# Editing a helical minibinder against a YqgF/RNase H-like domain

Much of this site offers a binder little more than exposed backbone and small side chains, bordered by aromatic rings and arginines. The chemical problem is to cover the nonpolar surface while giving the polar groups partners in place of water. The target is a bacterial YqgF/RNase H-like domain-containing protein, and the starting design is a 75-residue minibinder that meets it with two helices and their connecting loop.

Target sequence: MAPETVLLAVDPGREKCGVAVLSPARVLDHRVIPTSGLVRFVADVLGERAVAWAVVGDQTSSGEVRKLLQAHFPGLAVVAVGEEGTTLEARRLYFADHPPRGWRRLLPLSLQVPPVPHDDYAAIALGQRFLAIREGRP

Starting binder: DNRSLRELLEAREDAKRDYFAAKDVVMNEYKASGGRFDPESDRRFVRAARKYQDVTRELIKVLERIIRDALEAQQ

Computed backbone of the complex, before any changes:
């Protein structure tokens, strides 16, 4: 049983999206999915959990993703959230889960590049930014 | 809880109405302020979303039981 109402976060893309499901306390799910599977993913989350807010990154393709979600899920409060600084925050989140090894530990974060797609960590960063907004933090 | 089907249908209609009303409030506040909203409006919306989901889930469980019992009685 999932007692908390959760936040859905999407890092939109033409071919793939990062998605995350968050509560105020923790990240419940995160993954990279094909954009063609976004509606199904959201429908599955809605079948299992109470979702009120859905946040979408404020990028070129975000308008299409927001319209798609609103059309399929009119009950969701779908909003755009600014992506300024989320690239670096996504790297920080990625390397917190996947600490660099060996000589890479000596590099500043801005030079450490994840070896795999990490769009789901961008979705986490967007979600955490929105939770900060809800708590009244800048 | 052992609410009747009629009570669950009524509770779901009430929860649905409250949910969409609360959604309208937060979305209007968010739009008008450029990305902010009253924390109380947010709490009401989040609570309404949970209540709507919970009542809907309970209703589905009751309906599934009724359908299952009816199908078994045909055998």
């Amino acid at each position: 049983m999932a007692p908390e109402t959760v936040l859905l976060a999407v890092d939109p893309g033409r071919e793939k999206c990062g998605v995350a499901v968050l509560s105020p306390a923790r990240v419940l799910d995160h993954r990279v999915i094909p954009t063609s599977g976004l509606v199904r993913f959201v429908a599955d989350v809605l079948g299992e959990r109470a979702v009120a807010w859905a946040v979408v990154g404020d990028q070129t393709s975000s308008g299409e993703v927001r319209k798609l979600l609103q059309a399929h899920f009119p009950g969701l409060a779908v909003v755009a959230v600014g992506e300024e600084g989320t690239t670096l925050e996504a790297r920080r989140l990625y390397f917190a889960d996947h600490p660099p090894r060996g000589w890479r530990r000596l590099l500043p974060l801005s030079l450490q590049v994840p070896p795999v797609p990490h769009d789901d960590y961008a979705a986490i960063a967007l979600g955490q930014r929105f939770l900060a907004i809800r708590e009244g933090r800048p | 809880d052992n609410r009747s089907l009629r009570e669950l249908l009524e509770a779901r209609e009430d929860a649905k109405r409250d949910y969409f009303a609360a959604k309208d409030v937060v979305m209007n506040e968010y739009k008008a302020s450029g990305g902010r909203f009253d924390p109380e409006s947010d709490r009401r919306f989040v609570r309404a979303a949970r209540k709507y989901q919970d009542v809907t889930r309970e209703l589905i469980k009751v309906l599934e039981r009724i359908i299952r019992d009816a199908l078994e009685a045909q055998q």

Nothing here is measured: all structures and outcomes are computed predictions. Each step edits the current lead, meaning the best design so far, and is compared with it.

## Step 1: Arg57 to Pro

With Arg57 to Pro installed, the binder is predicted to be inferior. Arg57, on helix 2, hydrogen-bonds to the backbone of target Glu48. Proline makes no lasting contact, and binder Val46 also loses its backbone hydrogen bond to target Thr5. Lacking an amide hydrogen, proline may disturb the helix as well.

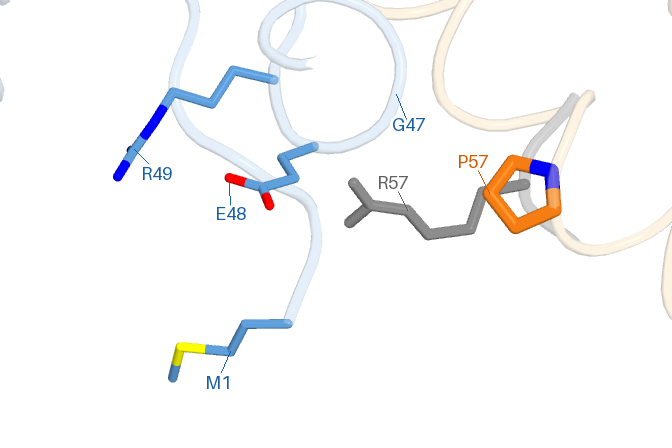
Arg57 to Pro, with the old side chain gray, the new one orange, and target Met1, Gly47, Glu48 and Arg49 blue. In every panel, a dashed line is a polar contact in that particular model; only those that persist from model to model count as bonds in the text.

## Step 2: Tyr30 to Asn, Val46 to Phe

Tyr30 to Asn with Val46 to Phe seems to diminish predicted affinity sharply. Tyr30, on helix 1, lies against target Val79 and Phe130 and hydrogen-bonds to the Ala80 backbone, while Val46, on helix 2, meets target Thr5. The variant cannot be placed reliably. Lost packing or crowding by the new ring could be responsible.

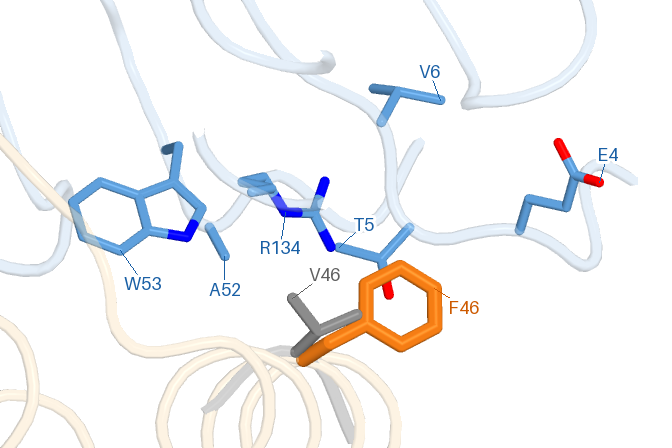
Val46 to Phe, overlaid on the earlier pose, near target Thr5, Ala52 and Trp53.

## Step 3: Arg57 to Glu

Arg57 to Glu likely makes a far poorer binder than the current lead, by prediction. No convincing complex emerges. Glutamate cannot donate arginine's hydrogen bond to the backbone of target Glu48, and that residue's negative charge may repel it.

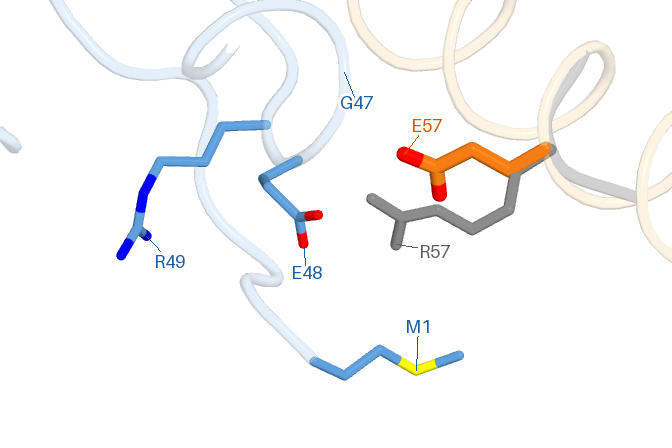
Arg57 to Glu, overlaid on the earlier pose, near target Gly47, Glu48 and Arg49.

## Step 4: Arg50 to Ala

The Arg50 to Ala variant gains predicted affinity and becomes the current lead. Arg50, on helix 2, rests against target Pro3 and Ala50 and hydrogen-bonds to the Pro3 backbone. The new alanine only grazes target Thr5 and Ala50. The contacts do not explain the gain, though confining a long, charged side chain may cost more than its interactions return.

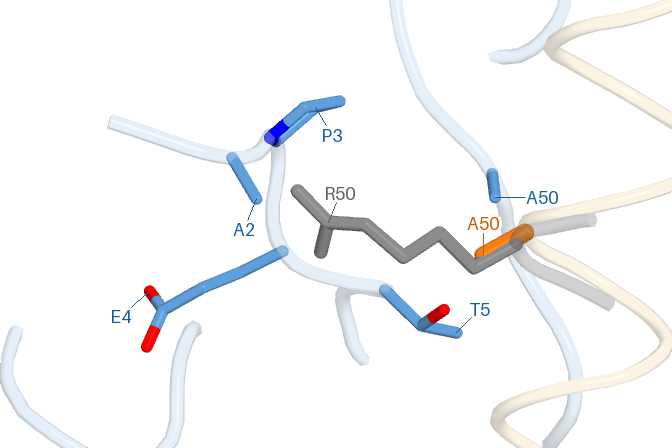
Arg50 to Ala beside target Pro3, Thr5 and Ala50.

## Step 5: Val46 to His, Gln53 to Tyr

For Val46 to His with Gln53 to Tyr, computed affinity shows no real departure from the current lead. His46 still touches target Thr5, reaches Ala52 and hydrogen-bonds to Arg134. Further along helix 2, Tyr53 trades glutamine's hydrogen bond to the target Leu46 backbone for bonds to the backbone of Gly47, Glu48 and Arg49. Some helix 1 contacts disappear, perhaps offsetting these additions. Neither edit is kept.

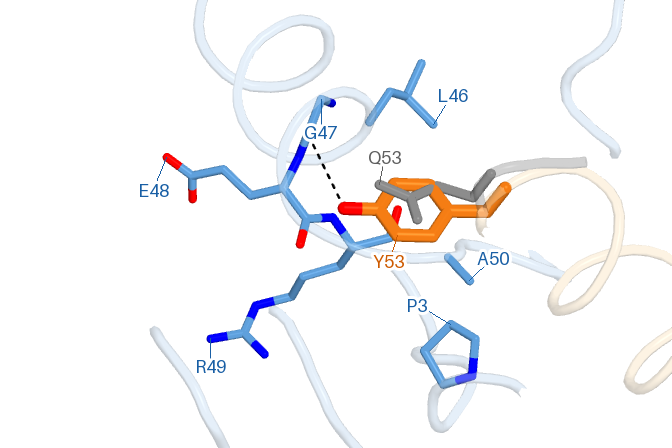
Gln53 to Tyr beside target Pro3 and Leu46 through Ala50.

## Step 6: Val26 to Tyr, Phe45 to Asn, Arg57 to Ala

With Val26 to Tyr, Phe45 to Asn and Arg57 to Ala, the modelled hold is far looser than the current lead's. In the lead, Val26 on helix 1 and Phe45 on helix 2 both touch target Trp53, while Arg57 now only brushes the target. The variant's position is uncertain, plausibly because packing around the tryptophan is disrupted.

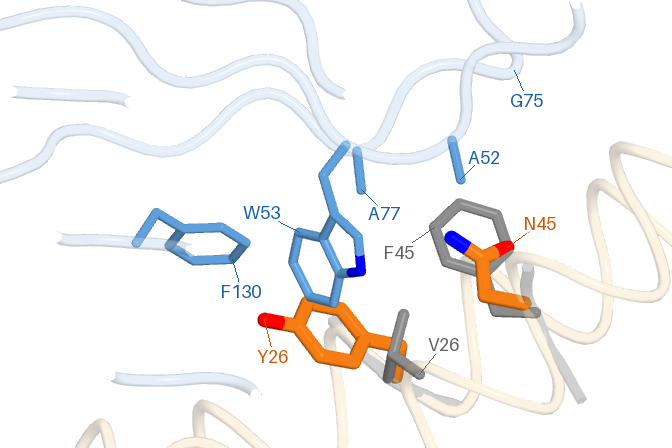
Phe45 to Asn and Val26 to Tyr, overlaid on the earlier pose, near target Ala52, Trp53 and Ala77.

## Step 7: Gln53 to Arg

With Gln53 to Arg installed, the binder is expected to be greatly inferior. Gln53 hydrogen-bonds to the backbone of target Leu46 and lies against target Arg49 and Ala50. Arginine yields no dependable arrangement, possibly because it brings a positive charge close to that of target Arg49.

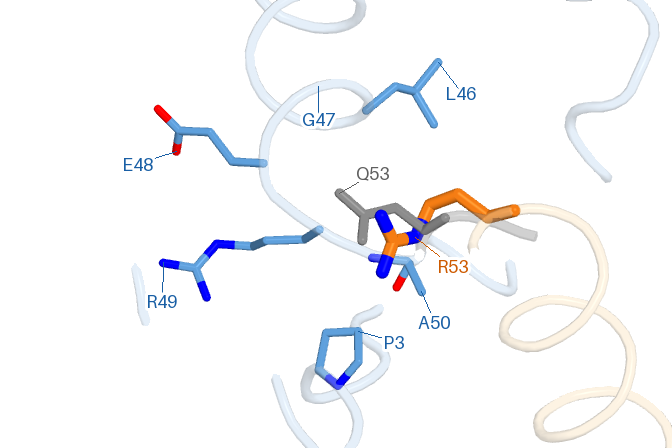
Gln53 to Arg beside target Leu46, Arg49 and Ala50.

## Step 8: Asp42 to Tyr, Phe45 to Leu

Asp42 to Tyr with Phe45 to Leu seems to cut computed affinity severely. Asp42, on helix 2, hydrogen-bonds to target Trp53 and forms a salt bridge with target Arg134. Tyrosine lacks that charge, and leucine lacks the flat ring that covers target Ala52, Trp53 and Ala77. Either could explain why no clear binding mode appears.

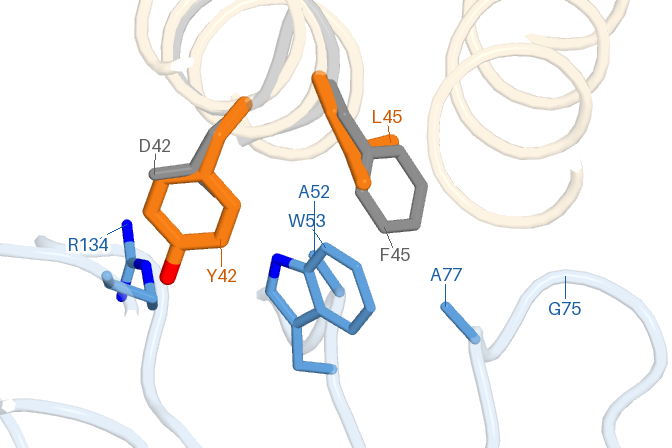
Asp42 to Tyr and Phe45 to Leu, overlaid on the earlier pose, near target Trp53 and Arg134.

## Step 9: Phe20 to Ile, Asp54 to His

Phe20 to Ile with Asp54 to His gives a binder predicted to be far poorer than the current lead. Phe20, on helix 1, covers target Pro74 and Gly75, and Asp54, on helix 2, skims target Pro3. Neither replacement keeps a stable contact. Hydrogen bonds shift elsewhere too, with the target Val51 backbone passing from binder Tyr19 to Gln53. The two edits' effects cannot be separated.

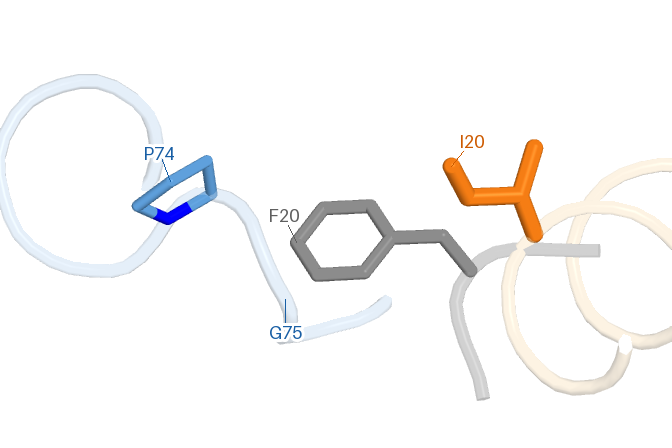
Phe20 to Ile beside target Pro74 and Gly75.

## Step 10: Lys23 to Met, Phe37 to Trp, Gln53 to Glu

The variant with Lys23 to Met, Phe37 to Trp and Gln53 to Glu loses much of its predicted affinity. Lys23, on helix 1, hydrogen-bonds to the target Pro74 backbone, and Phe37, in the loop, touches target Trp53, Phe130 and Arg134. No trustworthy complex results. One possible cause is that neither the methionine nor the glutamate side chain can donate to a backbone carbonyl.

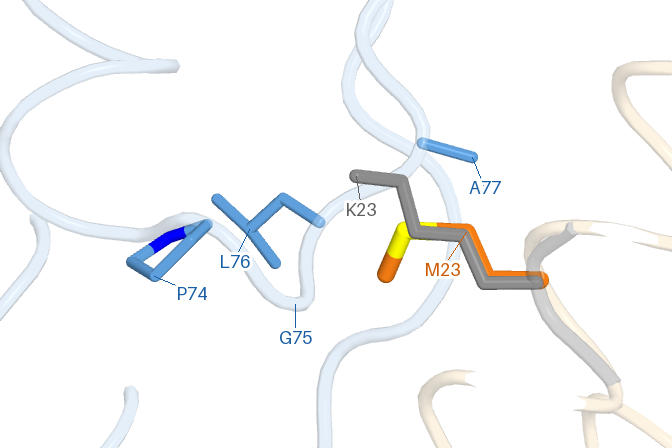
Lys23 to Met, overlaid on the earlier pose, near target Pro74 through Ala77.

## Step 11: Val26 to Ala, Tyr30 to His, Asp42 to Trp

For Val26 to Ala, Tyr30 to His and Asp42 to Trp, computed affinity declines steeply from the current lead. The variant finds no settled position. The edits shrink the side chains facing target Trp53 and Val79 and replace the partner of target Arg134 with a bulky, neutral ring, any of which could contribute.

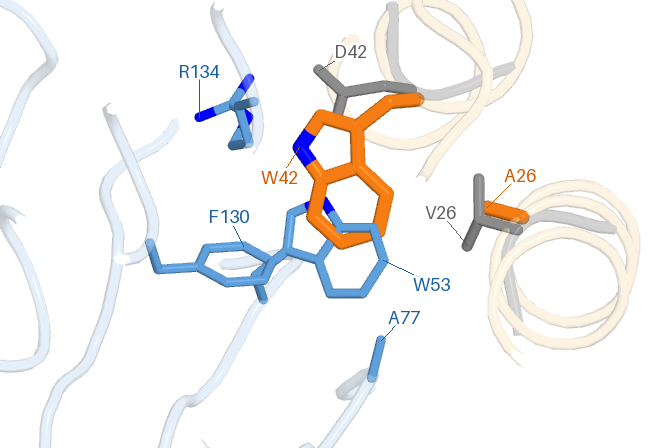
Asp42 to Trp and Val26 to Ala, overlaid on the earlier pose, near target Trp53, Phe130 and Arg134.

## Step 12: Tyr30 to Gln

Judged against the current lead, the Tyr30 to Gln variant's predicted hold is far looser. Tyrosine covers target Val79 and hydrogen-bonds to the Ala80 backbone, whereas glutamine leaves the complex poorly defined. A flexible, polar amide is probably a poor cover for this nonpolar stretch of strand.

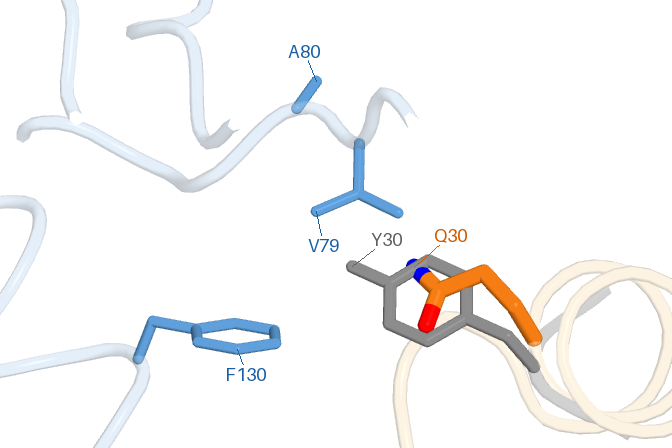
Tyr30 to Gln beside target Val79, Ala80 and Phe130.

## Step 13: Asp42 to Arg, Val46 to Ala

With Asp42 to Arg and Val46 to Ala installed, the binder is predicted to be much inferior. It has no reliable placement. Reversing the charge opposite target Arg134 probably turns attraction into repulsion, although trimming the valine beside target Thr5 may also matter.

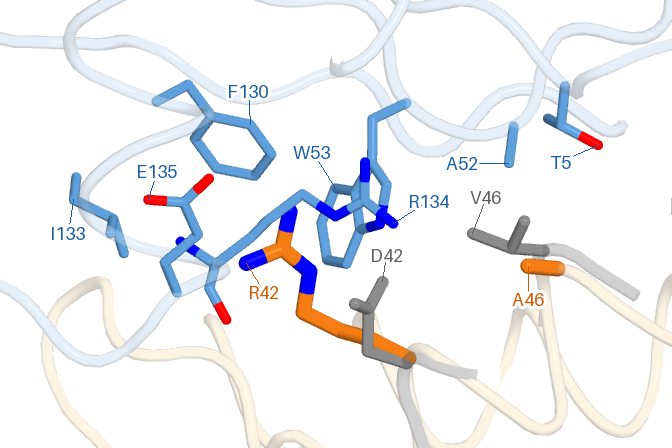
Asp42 to Arg and Val46 to Ala, overlaid on the earlier pose, near target Thr5, Trp53 and Arg134.

## Step 14: Val26 to Ile

Val26 to Ile seems to leave modelled affinity intact. Both branched side chains rest on target Trp53, suggesting room for an extra carbon but little benefit from it. Other contacts are gained and lost, and the edit is not carried forward.

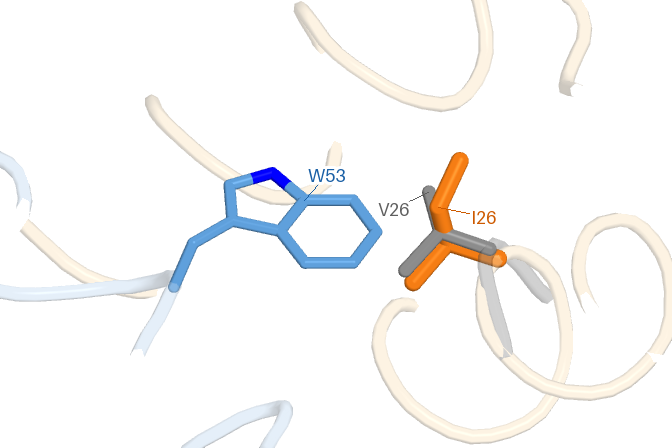
Val26 to Ile beside target Trp53.

## Step 15: Phe45 to Ser

Phe45 to Ser is expected to make a far poorer binder than the current lead. The phenyl ring spans target Ala52, Trp53 and Ala77, and with serine no credible complex appears. So small and polar a side chain probably leaves this patch uncovered.

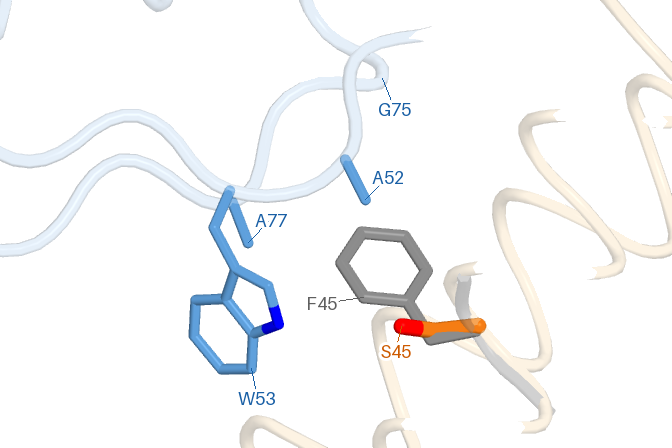
Phe45 to Ser, overlaid on the earlier pose, near target Ala52, Trp53 and Ala77.

## Step 16: Phe20 to Ile, Phe45 to His

The variant with Phe20 to Ile and Phe45 to His gains computed affinity, and both edits join Ala50 in the current lead. Ile20 keeps contact with target Pro74 but not Gly75. His45 holds a flat ring against target Ala52 and Ala77, leaves Trp53, and hydrogen-bonds to the Gly75 backbone, which binder Tyr19 releases. Ile20 also appears in the unfavorable step 9, which makes histidine an appealing explanation, but neither edit is tested alone.

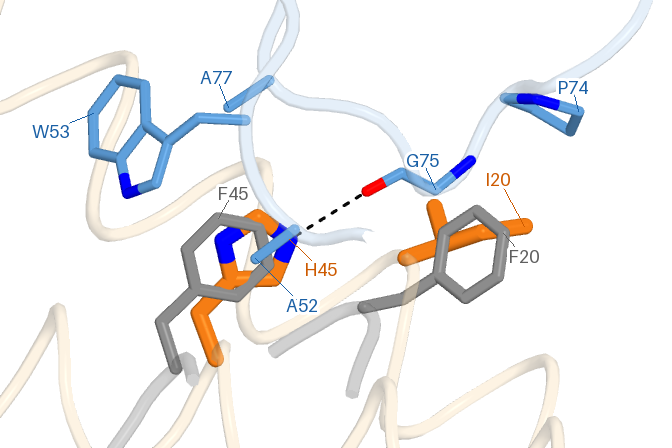
Phe45 to His and Phe20 to Ile beside target Ala52, Pro74, Gly75 and Ala77.

## Step 17: Lys23 to Arg, Asp42 to Gln, Asp54 to Leu

For Lys23 to Arg, Asp42 to Gln and Asp54 to Leu, predicted affinity falls far below the current lead's. The original residues engage target Pro74, Arg134 and Pro3, respectively, and the variant's contacts cannot be assigned. Glutamine forfeits the salt bridge, and arginine's broader tip may fit poorly where lysine sits.

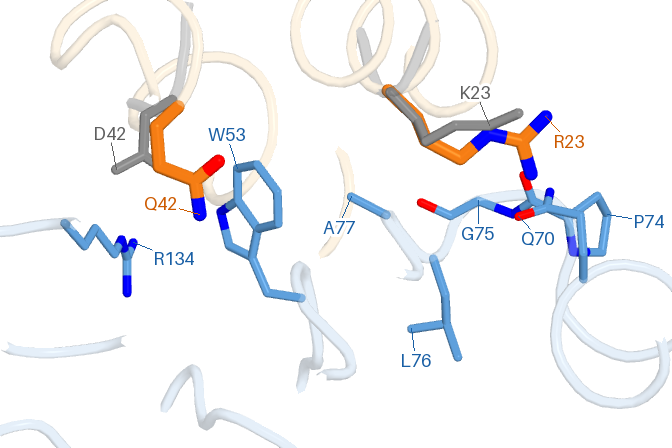
Lys23 to Arg and Asp42 to Gln, overlaid on the earlier pose, near target Trp53, Pro74 and Arg134.

## Step 18: Tyr19 to His, Asp42 to Val, Ala49 to Leu

With Tyr19 to His, Asp42 to Val and Ala49 to Leu, the computed hold is much looser than the current lead's. Tyr19, on helix 1, hydrogen-bonds to the target Val51 backbone, and Ala49, on helix 2, sits against target Ala52. The variant docks unconvincingly. Leucine may crowd that close approach, while valine removes the charge facing target Arg134.

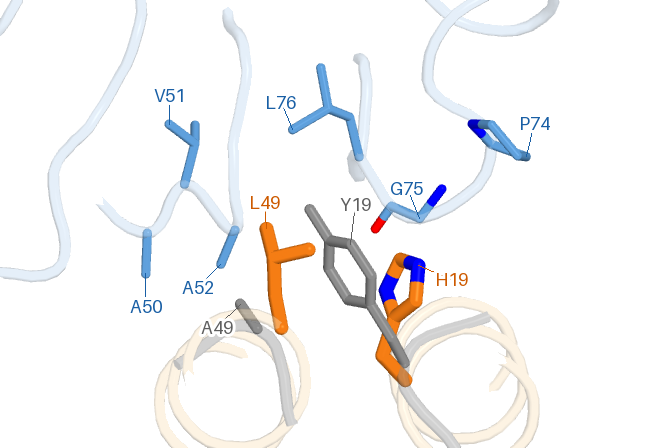
Ala49 to Leu and Tyr19 to His, overlaid on the earlier pose, near target Val51, Ala52 and Gly75.

## Step 19: Tyr19 to Ser, Tyr30 to Met, Phe37 to Leu

With Tyr19 to Ser, Tyr30 to Met and Phe37 to Leu installed, the binder is predicted to be superior, and all three are kept. Ser19 gives up the bond to target Val51 and scarcely reaches Gly75. Met30 preserves tyrosine's contacts with target Trp53 and Val79, suggesting that nonpolar cover matters more here than a ring. Leu37 retains target Trp53 but leaves Phe130 and Arg134.

Binder His45 now touches target Trp53 and moves its hydrogen bond to the Ala52 backbone. Smaller side chains may let the helices settle better, but no single edit can be credited.

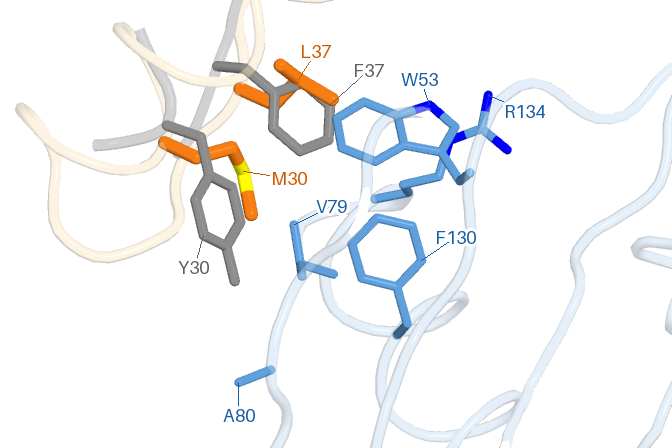
Tyr30 to Met and Phe37 to Leu beside target Trp53, Val79 and Phe130.

## The resulting design and this target's preferences

The best design carries Tyr19 to Ser, Phe20 to Ile, Tyr30 to Met, Phe37 to Leu, Phe45 to His and Arg50 to Ala. It is predicted to bind far better than the start, with a confidently modelled interface.

Final binder: DNRSLRELLEAREDAKRDSIAAKDVVMNEMKASGGRLDPESDRRHVRAAAKYQDVTRELIKVLERIIRDALEAQQ

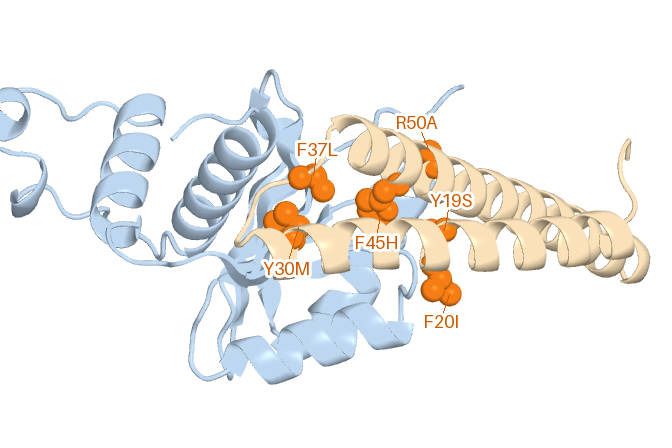
The final complex, with the target pale blue, the binder pale orange and side chains that differ from the start as orange spheres.

The predictions favor nonpolar cover over target Trp53, Ala77 and Val79, supplied by binder Val26, Met27, Met30 and Leu37. They favor a flat ring at binder position 45, where histidine both packs and hydrogen-bonds, with compact Val46 and Ala49 nearby against target Ala52.

Around this core, the favored design offers hydrogen-bond donors to the target backbone through Lys23, Gln53 and Arg57, and pairs Asp42 with target Trp53 and Arg134. Every variant lacking that aspartate fares far worse, though each carries other edits too.

Single edits give the clearest guidance: the predictions prefer alanine to arginine at binder position 50, and disfavor glutamine at 30, serine at 45, arginine at 53, and proline or glutamate at 57. Added contacts alone do not ensure better predicted binding.